The target is a YbaB/EbfC family nucleoid-associated protein from Traorella.

Target sequence: MNVQALLKQAQKMQSDLKKIEQELEMRTYVEENDLVCVECDGKYHITAIKIKSKNLEDLDILQDMIAVTVNKVIEKAKTEHEQELAKITGGVKMPGAF

Starting nanobody, numbered sequentially along the chain: QVQLQESGGGLVQAGGSLRLSCAASGGDFSKIDFAWFRQAPGKAREFAAGILSGDGSTDYEDSVKGRFTISRDNAKNTMYLQMNSLKPEDTAVYYCAAVAPVPIPGTGGPILAAYWGKGTQVTVSS

Predicted complex (target, then binder):
């Protein structure tokens, strides 16, 4: 592969990376259980916490469930971002440069 | 982040010579592939010469073969273009370009990234 081909490949990978990063920032993620529903965006900001029962008597349980659900939705977002970013490098071969 | 800075441009009479330099900073110079592109007034930017980091192989656009020589000096982190037997049609802004591997966390390997210098003017008078 010559330098012109490598340059075109690099420009495409950079363009693809920018597009994917912009798209990932626009995504929303939801984690839900019997007590709460937590939403975050692609910048890992919590955008909503929705309590599903008006009759909760034990605030300690609710607080613990919120923390667990927040952690789960953040991990879901991070895992999906890693999976999408990994697609950019899949199948790339670099003669002599690496 | 690789940064590129060209120098060595100027005004020269037809038949003369110039040597362009492209100083690179950032990244691992030994893994950077380099090219010179040029853009004449009113025309698209066109490939002139390239050099691979691995085996050091070179490639030239037909109109410059035998007149231009691309080289690299790893000790100085600098790539060169020796331009001999210059013609008025060689008048252009000359750009240094680089292709380097860049690690991206979570991607399973580095991507290729392209970098460009700001360009240096070469003017060949009759």
């Amino acid at each position: 592969m010559n330098v012109q081909a490598l340059l075109k490949q690099a420009q495409k990978m950079q363009s693809d990376l920018k597009k994917i990063e912009q798209e990932l920032e626009m995504r929303t993620y939801v984690e839900e259980n019997d007590l709460v529903c937590v939403e975050c965006d692609g910048k890992y900001h919590i955008t909503a916490i929705k309590i599903k029962s008006k009759n909760l008597e034990d605030l300690d349980i609710l607080q613990d469930m919120i923390a667990v659900t927040v952690n789960k939705v953040i991990e879901k977002a991070k895992t999906e971002h890693e999976q999408e970013l990994a697609k950019i490098t899949g199948g790339v071969k670099m003669p002599g440069a690496f | 982040q690789v940064q590129l800075q060209e120098s060595g441009g100027g005004l020269v009479q037809a038949g003369g010579s110039l040597r362009l330099s492209c100083a690179a900073s950032g990244g691992d110079f030994s893994k950077i592939d380099f090219a010179w592109f040029r853009q004449a007034p009113g025309k698209a930017r066109e490939f002139a010469a390239g050099i691979l980091s691995g085996d050091g192989s070179t490639d030239y656009e037909d109109s410059v073969k035998g007149r231009f020589t691309i080289s690299r000096d790893n000790a100085k982190n600098t790539m060169y273009l020796q331009m001999n037997s210059l013609k008025p049609e060689d008048t252009a802004v000359y750009y240094c370009a680089a292709v380097a591997p860049v690690p991206i966390p979570g991607t399973g390997g580095p991507i290729l990234a392209a970098y460009w210098g700001k360009g240096t003017q070469v003017t060949v008078s009759s």

All structures and binding outcomes here were computed from models of the complex, not measured.

## Variant 1

The starting nanobody, as first parent, received Asp33 to Leu in CDR1, plus Ile111 to Met and Leu112 to Phe in CDR3. Predicted binding was much weaker. Asp33 had rested against target Val3, Ile111 against Met13, and Leu112 among Ala10, Met13, Met94 and Phe98. The variant could not be placed reliably, leaving its contacts unknown.

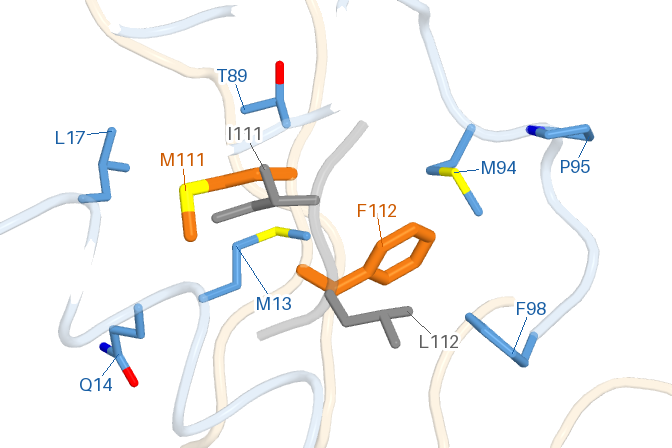
Leu112 to Phe and Ile111 to Met near target Met13, Met94 and Phe98, with old side chains gray, new ones orange and target residues blue. Each close-up shows one of several predicted models, with close polar atoms joined by dashes; the description keeps to bonds found in a majority of the models.

## Variant 2

Changing Asp33 to Ser, Leu52 to Arg in CDR2 and Pro110 to Lys in CDR3 brought a large predicted loss. The parent's Asp33 and Leu52 both met target Val3, while Pro110 lay against Phe98. No dependable complex emerged to show which edit mattered.

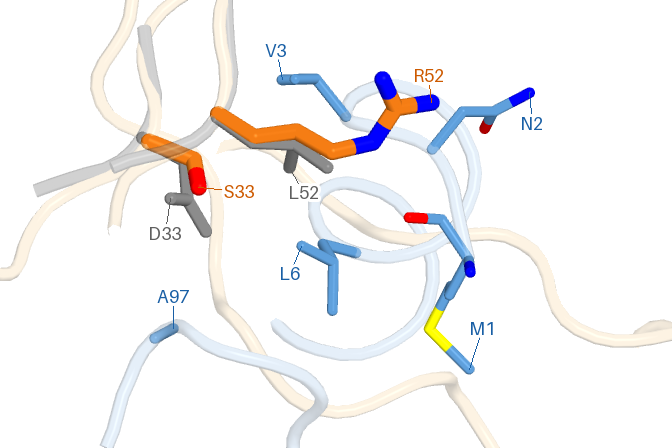
Leu52 to Arg and Asp33 to Ser, overlaid on the parent's pose, near target Met1, Val3 and Leu6.

## Variant 3

With Gly54 to Leu and Asp59 to Gly in CDR2, and Thr107 to Lys in CDR3, the nanobody was predicted to bind far worse. Only Thr107 had made substantial contact, with target Leu85 and Thr89. A charge may suit that helical patch poorly, but the variant's placement was too uncertain to tell.

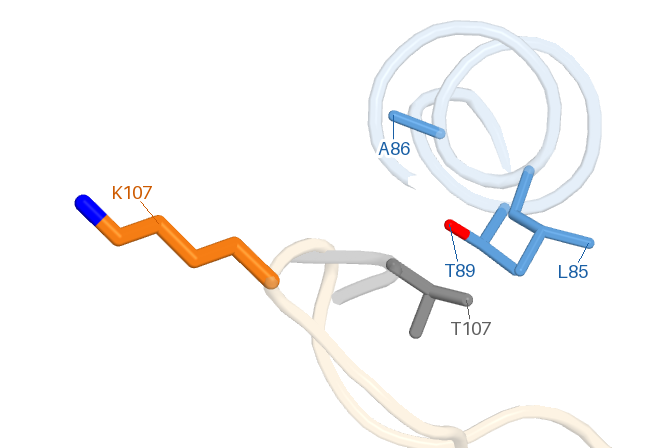
Thr107 to Lys beside target Leu85, Ala86 and Thr89.

## Variant 4

Lys31 to Pro in CDR1 accompanied Pro105 to Leu, Gly108 to Ser and Ile111 to Pro in CDR3. A much weaker binder was expected. Of these residues, only Ile111 had sat firmly on the target, at Met13. Moving prolines and removing a glycine could have reshaped the loops, though the model was inconclusive.

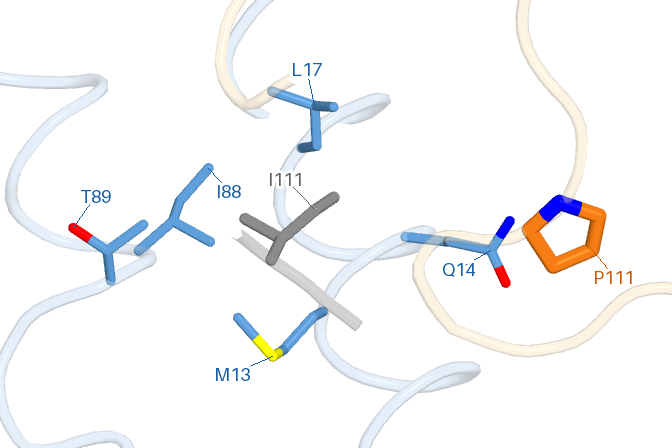
Ile111 to Pro, superimposed on the parent's pose, near target Met13 and Leu17.

## Variant 5

Ser53 to Gly in CDR2, with Pro101 to Tyr, Gly108 to Ser and Leu112 to Tyr in CDR3, sharply weakened predicted binding. Pro101 and Leu112 had shared target Phe98. The binding arrangement was unresolved, so crowding by the larger rings remained only a possibility.

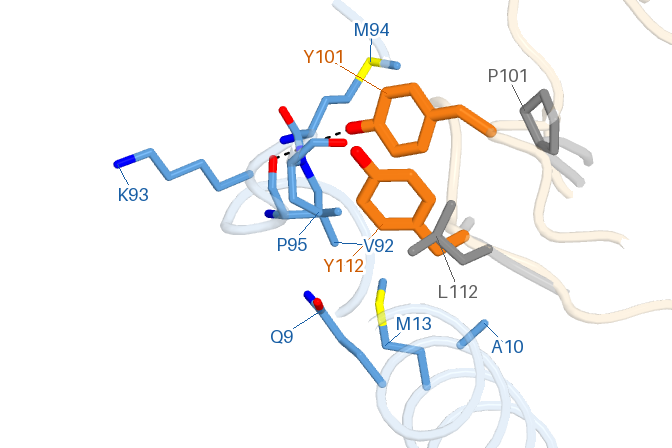
Leu112 to Tyr and Pro101 to Tyr near target Ala10, Met13 and Met94.

## Variant 6

CDR3 received Pro101 to Tyr, Gly106 to His, Thr107 to Asp and Ala114 to Thr. The variant was predicted to bind worse. In the parent, Pro101 met target Phe98, Thr107 met Leu85 and Thr89, and the Ala114 backbone hydrogen-bonded to Gln14. No trustworthy model showed what replaced these contacts.

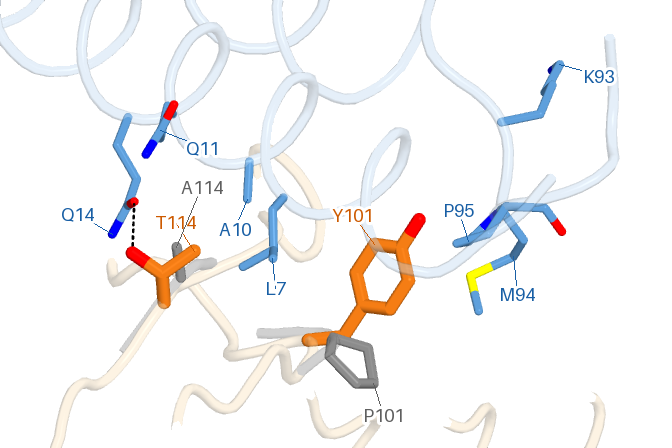
Ala114 to Thr and Pro101 to Tyr near target Ala10, Gln14 and Pro95.

## Variant 7

Leu52 to Arg in CDR2 joined Gly109 to Ile and Ala114 to Pro in CDR3. Predicted binding was stronger, and this variant became the parent.

Arg52 kept leucine's contact with target Val3, reached Leu6 and hydrogen-bonded to the Met1 backbone. Arginine can do both because its polar tip ends a long aliphatic stem. Where Gly109 had only grazed target Thr89, Ile109 covered Leu85, Ala86 and Thr89. Pro114 traded the backbone hydrogen bond to target Gln14 for packing along Ala10, Gln11 and Gln14. Elsewhere, binder Asp59 gained a hydrogen bond to target Asn2, while binder Leu112 lost Phe98.

Fuller coverage of both helices plausibly helped, but no edit was isolated. Arg52 had also appeared in variant 2, so it did not guarantee a gain.

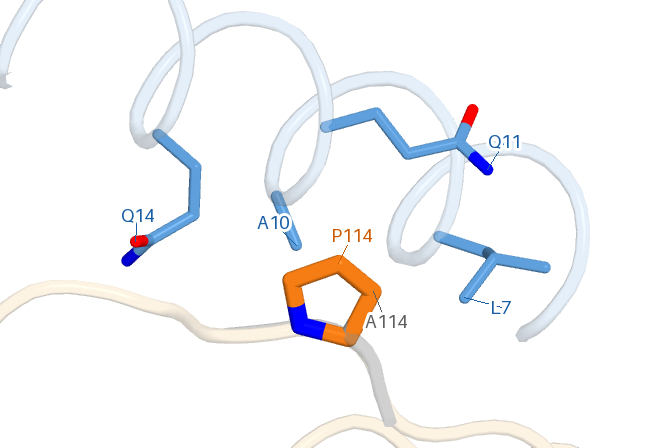
Ala114 to Pro beside target Leu7, Ala10, Gln11 and Gln14.

## Variant 8

The new parent took Ser53 to Ala, Pro101 to Ala, Thr107 to Tyr and Leu112 to Ile. The predicted loss was large. Ser53 had hydrogen-bonded to the target's Gly96 backbone, and Leu112 had nestled among Ala10, Met13, Met94 and Pro95. Alanine lacks serine's hydroxyl and isoleucine branches earlier than leucine, but no reliable structure confirmed either as the cause.

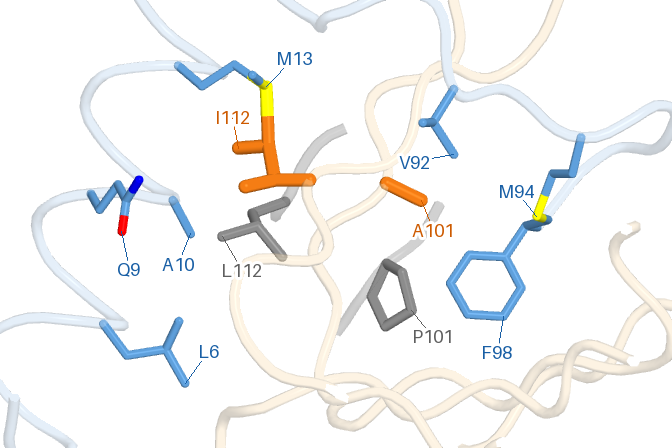
Leu112 to Ile and Pro101 to Ala near target Ala10, Met13 and Met94.

## Variant 9

Asp33 to Val, Ile51 to Leu in CDR2, Arg52 to Tyr and Leu112 to Met gave a design expected to be a far weaker binder. The edits replaced both the arginine bonded to target Met1 and the leucine beside Ala10 and Met13. Where the new side chains would sit was uncertain.

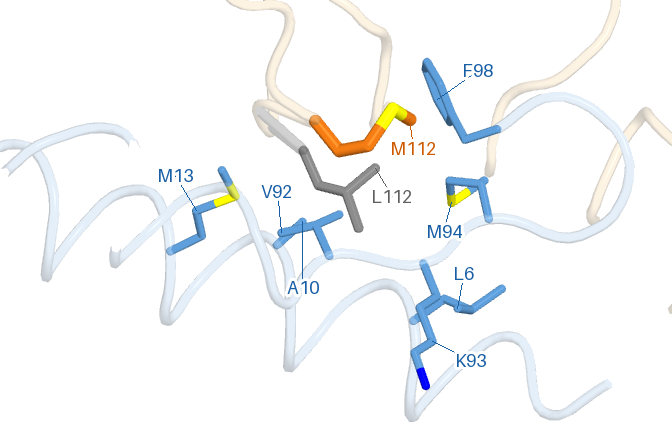
Leu112 to Met near target Ala10, Met13 and Met94.

## Variant 10

After Asp33 to Gln, Arg52 to Trp and, in CDR3, Ala113 to Leu, predicted binding was weaker. Position 33 shifted from target Val3 to Leu6, and Leu113 settled against Gln14. Trp52 spread over target Asn2, Val3, Leu6 and Pro95 but lacked the hydrogen bond to Met1. Binder Ile104 and Ile111 also lost target Leu17. These losses may have outweighed the added packing.

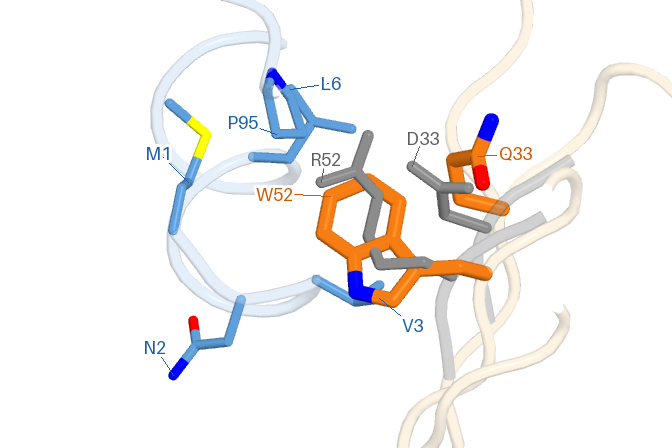
Arg52 to Trp and Asp33 to Gln beside target Met1, Val3 and Leu6.

## Variant 11

Asp33 to Glu, Pro101 to Val, Ile111 to Tyr and Ala113 to Arg produced a predicted gain, and the variant became the parent.

Glu33, longer than aspartate by a methylene, reached target Leu6 as well as Val3. Val101 packed against target Val92, whereas proline had only brushed Pro95. Tyr111 kept target Met13 and Leu17 but gave up Ile88 and Thr89, and Arg113 stayed peripheral. Binder Lys31 picked up target Pro95, while binder Leu112 lost Met94 and its backbone bond to Gln14. The new nonpolar contacts may explain the gain, though the credit could not be divided.

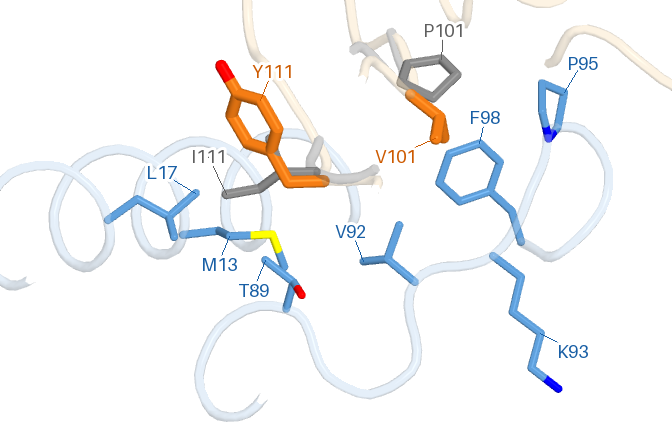
Ile111 to Tyr and Pro101 to Val near target Met13, Leu17 and Val92.

## Variant 12

Phe34 to His in CDR1, Thr107 to Asn and Pro110 to Arg left the nanobody predicted to bind much worse. Positions 34 and 107 remained marginal. Pro110 had packed against target Val92, but Arg110 only skimmed Thr89, Gly96 and Ala97. Binder Val101 also lost Val92, and Lys31 lost Pro95, suggesting that the hold on this target loop mattered.

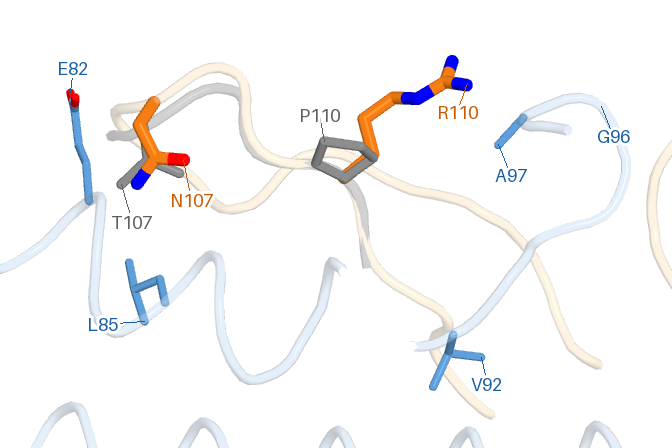
Pro110 to Arg and Thr107 to Asn near target Glu82, Leu85 and Val92.

## Variant 13

The edits were Lys31 to Arg, Ile109 to His, Tyr111 to Asn and Pro114 to Asp. Predicted binding fell steeply. His109 added hydrogen bonds to target Glu82 and Thr89, and Asp114 bonded to Gln11 while losing Gln14. However, Asn111 hardly reached target Met13 and Leu17, and Arg31 loosened from Pro95. The new polar bonds apparently could not repay the lost packing.

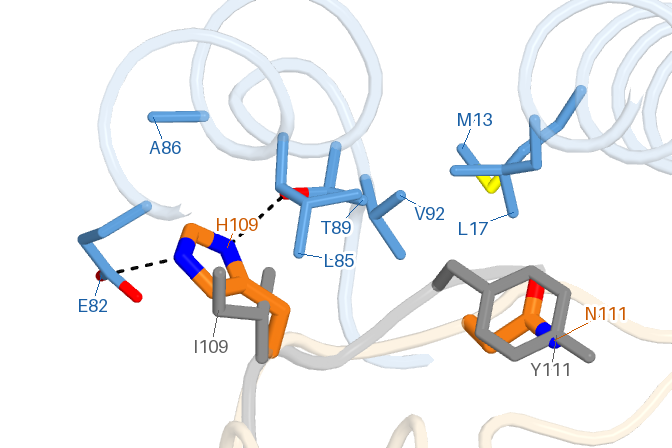
Ile109 to His and Tyr111 to Asn near target Met13, Leu17, Glu82 and Thr89.

## Variant 14

Phe34 to Tyr and Ala35 to Lys in CDR1, with Tyr111 to Trp, caused a large predicted loss. Both CDR1 residues had been at the fringe of target Val3, while Tyr111 covered Met13 and Leu17. Every edit added bulk, but no credible complex was available to show crowding.

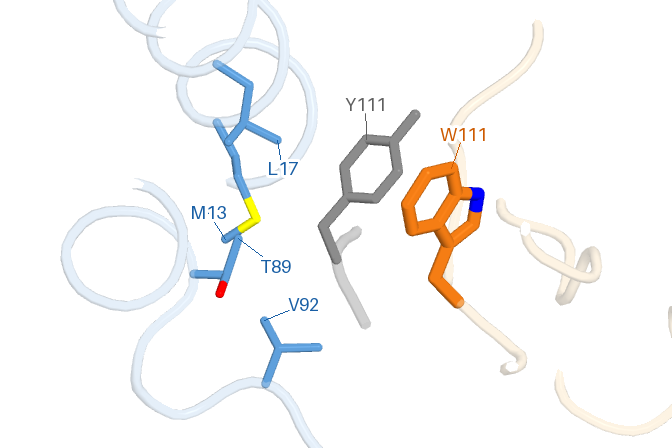
Tyr111 to Trp, overlaid on the parent's pose, near target Met13 and Leu17.

## Variant 15

With Phe34 to Ile, Arg52 to Ile, Val101 to Ser and Leu112 to Thr, a much weaker binder was expected. Ile34 stayed marginal. Ile52 met target Asn2 and Val3 but lost Leu6 and the Met1 hydrogen bond. Ser101 exchanged packing on target Val92 for a backbone bond to Gly96. Thr112 made only glancing contacts where leucine had packed among target Gln9, Ala10, Met13 and Val92. The shorter side chains probably left the interface underfilled.

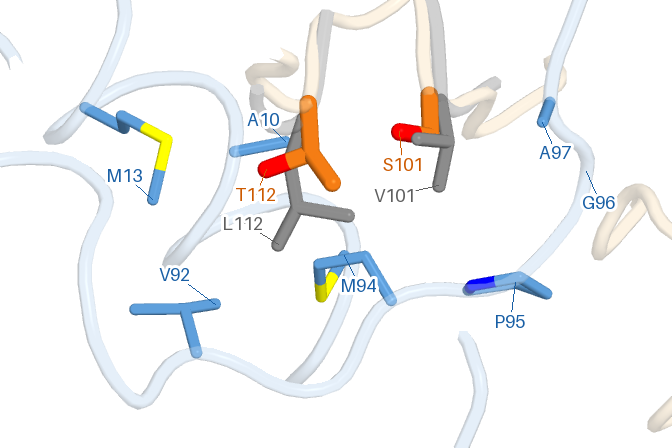
Leu112 to Thr and Val101 to Ser near target Ala10, Met13, Val92 and Gly96.

## Variant 16

Arg52 to Lys was combined with Ala97 to Pro, Ile104 to Lys and Arg113 to Lys in CDR3. Predicted binding was far weaker. Ile104 had bridged target Leu17 and Leu85, a hydrophobic site likely to disfavor a charge, and Arg52 had bonded to Met1. The modelled placement was too doubtful to separate these effects.

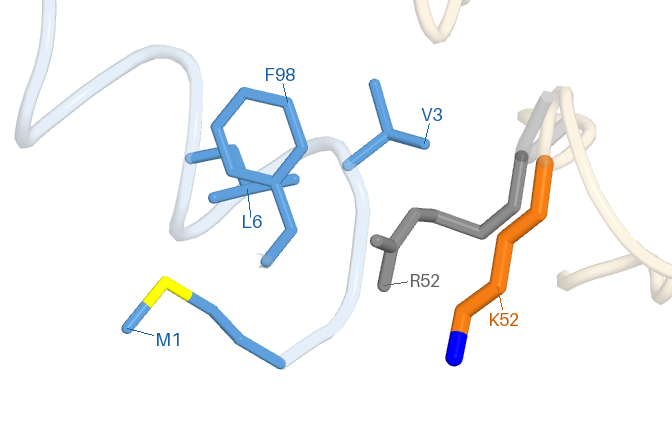
Arg52 to Lys, superimposed on the parent's pose, near target Met1, Val3 and Leu6.

## Variant 17

Glu33 to Leu, Ala35 to Phe and, in CDR3, Ala98 to Asp led to a heavy predicted loss. Glu33 had lain against target Val3 and Leu6, while the alanines just brushed Val3 and Leu7, respectively. Bulk or charge near the loop bases may have disturbed them, but the complex was unresolved.

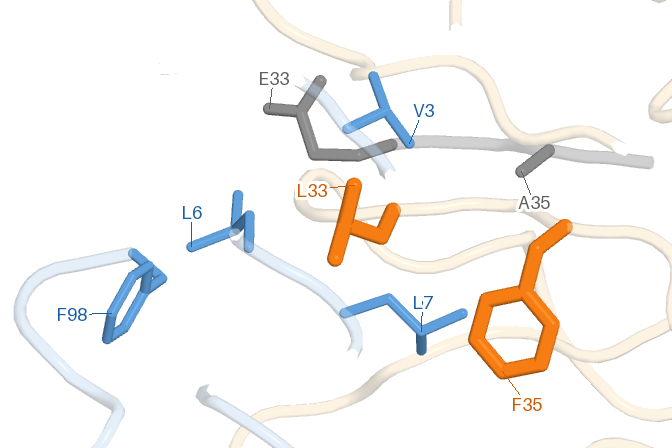
Glu33 to Leu and Ala35 to Phe near target Val3, Leu6 and Leu7.

## Variant 18

CDR3 took Ala97 to Pro, Val99 to Pro, Ile104 to Leu and Tyr111 to Phe, and was predicted to bind far worse. Val99 had packed against target Leu7 and Ala10, and both Ile104 and Tyr111 against Leu17. The prolines might have distorted the backbone; without a dependable structure, the milder edits could not be judged.

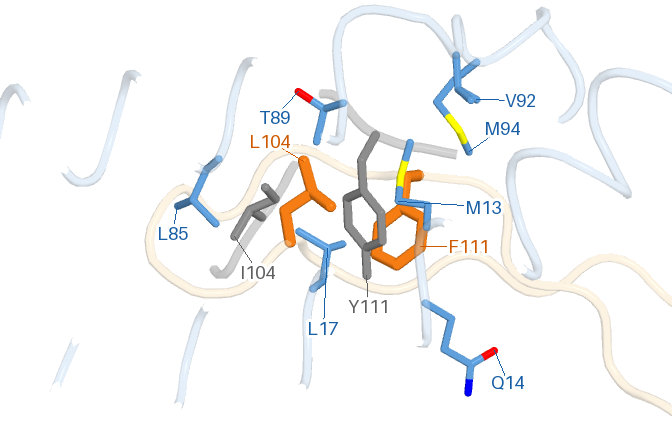
Tyr111 to Phe and Ile104 to Leu near target Met13, Leu17 and Leu85.

## What the target favors

Variant 11, which also carried the edits of variant 7, was best overall. Its predicted binding was much stronger than the starting nanobody's, with moderate confidence in the modelled interface.

Final sequence: QVQLQESGGGLVQAGGSLRLSCAASGGDFSKIEFAWFRQAPGKAREFAAGIRSGDGSTDYEDSVKGRFTISRDNAKNTMYLQMNSLKPEDTAVYYCAAVAVVPIPGTGIPYLRPYWGKGTQVTVSS

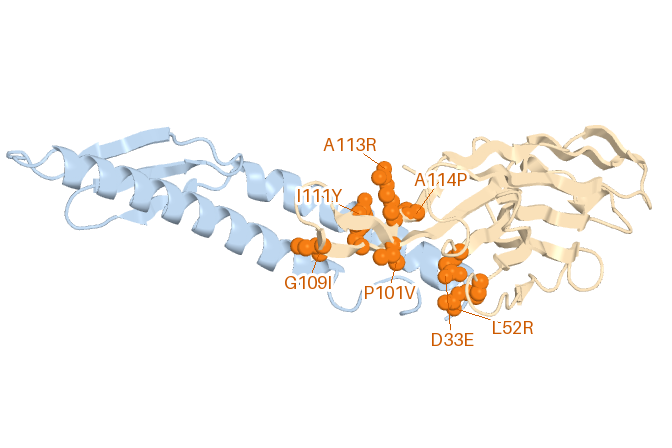
The final complex, with the target pale blue, the binder pale orange and side chains that differ from the start as orange spheres.

The predictions favored broad, mostly nonpolar packing. At the target's N-terminus, they favored long binder side chains: Glu33 and Arg52 over Val3 and Leu6, with Arg52 also bonding to the Met1 backbone. Along the adjoining helix, binder Phe37, Val99 and Trp116 covered Leu7, Phe47 met Gln4, Pro114 lay along Ala10, Gln11 and Gln14, and Tyr111 covered Met13 and Leu17. Aliphatic Ile104 and Ile109 suited the helix bearing target Leu85, while compact Val101 and Pro110 joined Leu112 around target Val92.

The predictions disfavored trading this packing for polar or charged groups, even with added hydrogen bonds. Every variant replacing Leu112 was predicted to bind much worse, as was each placing bulk or proline at binder positions 35 or 97. Because edits always came in groups, these preferences remained inferences about combinations.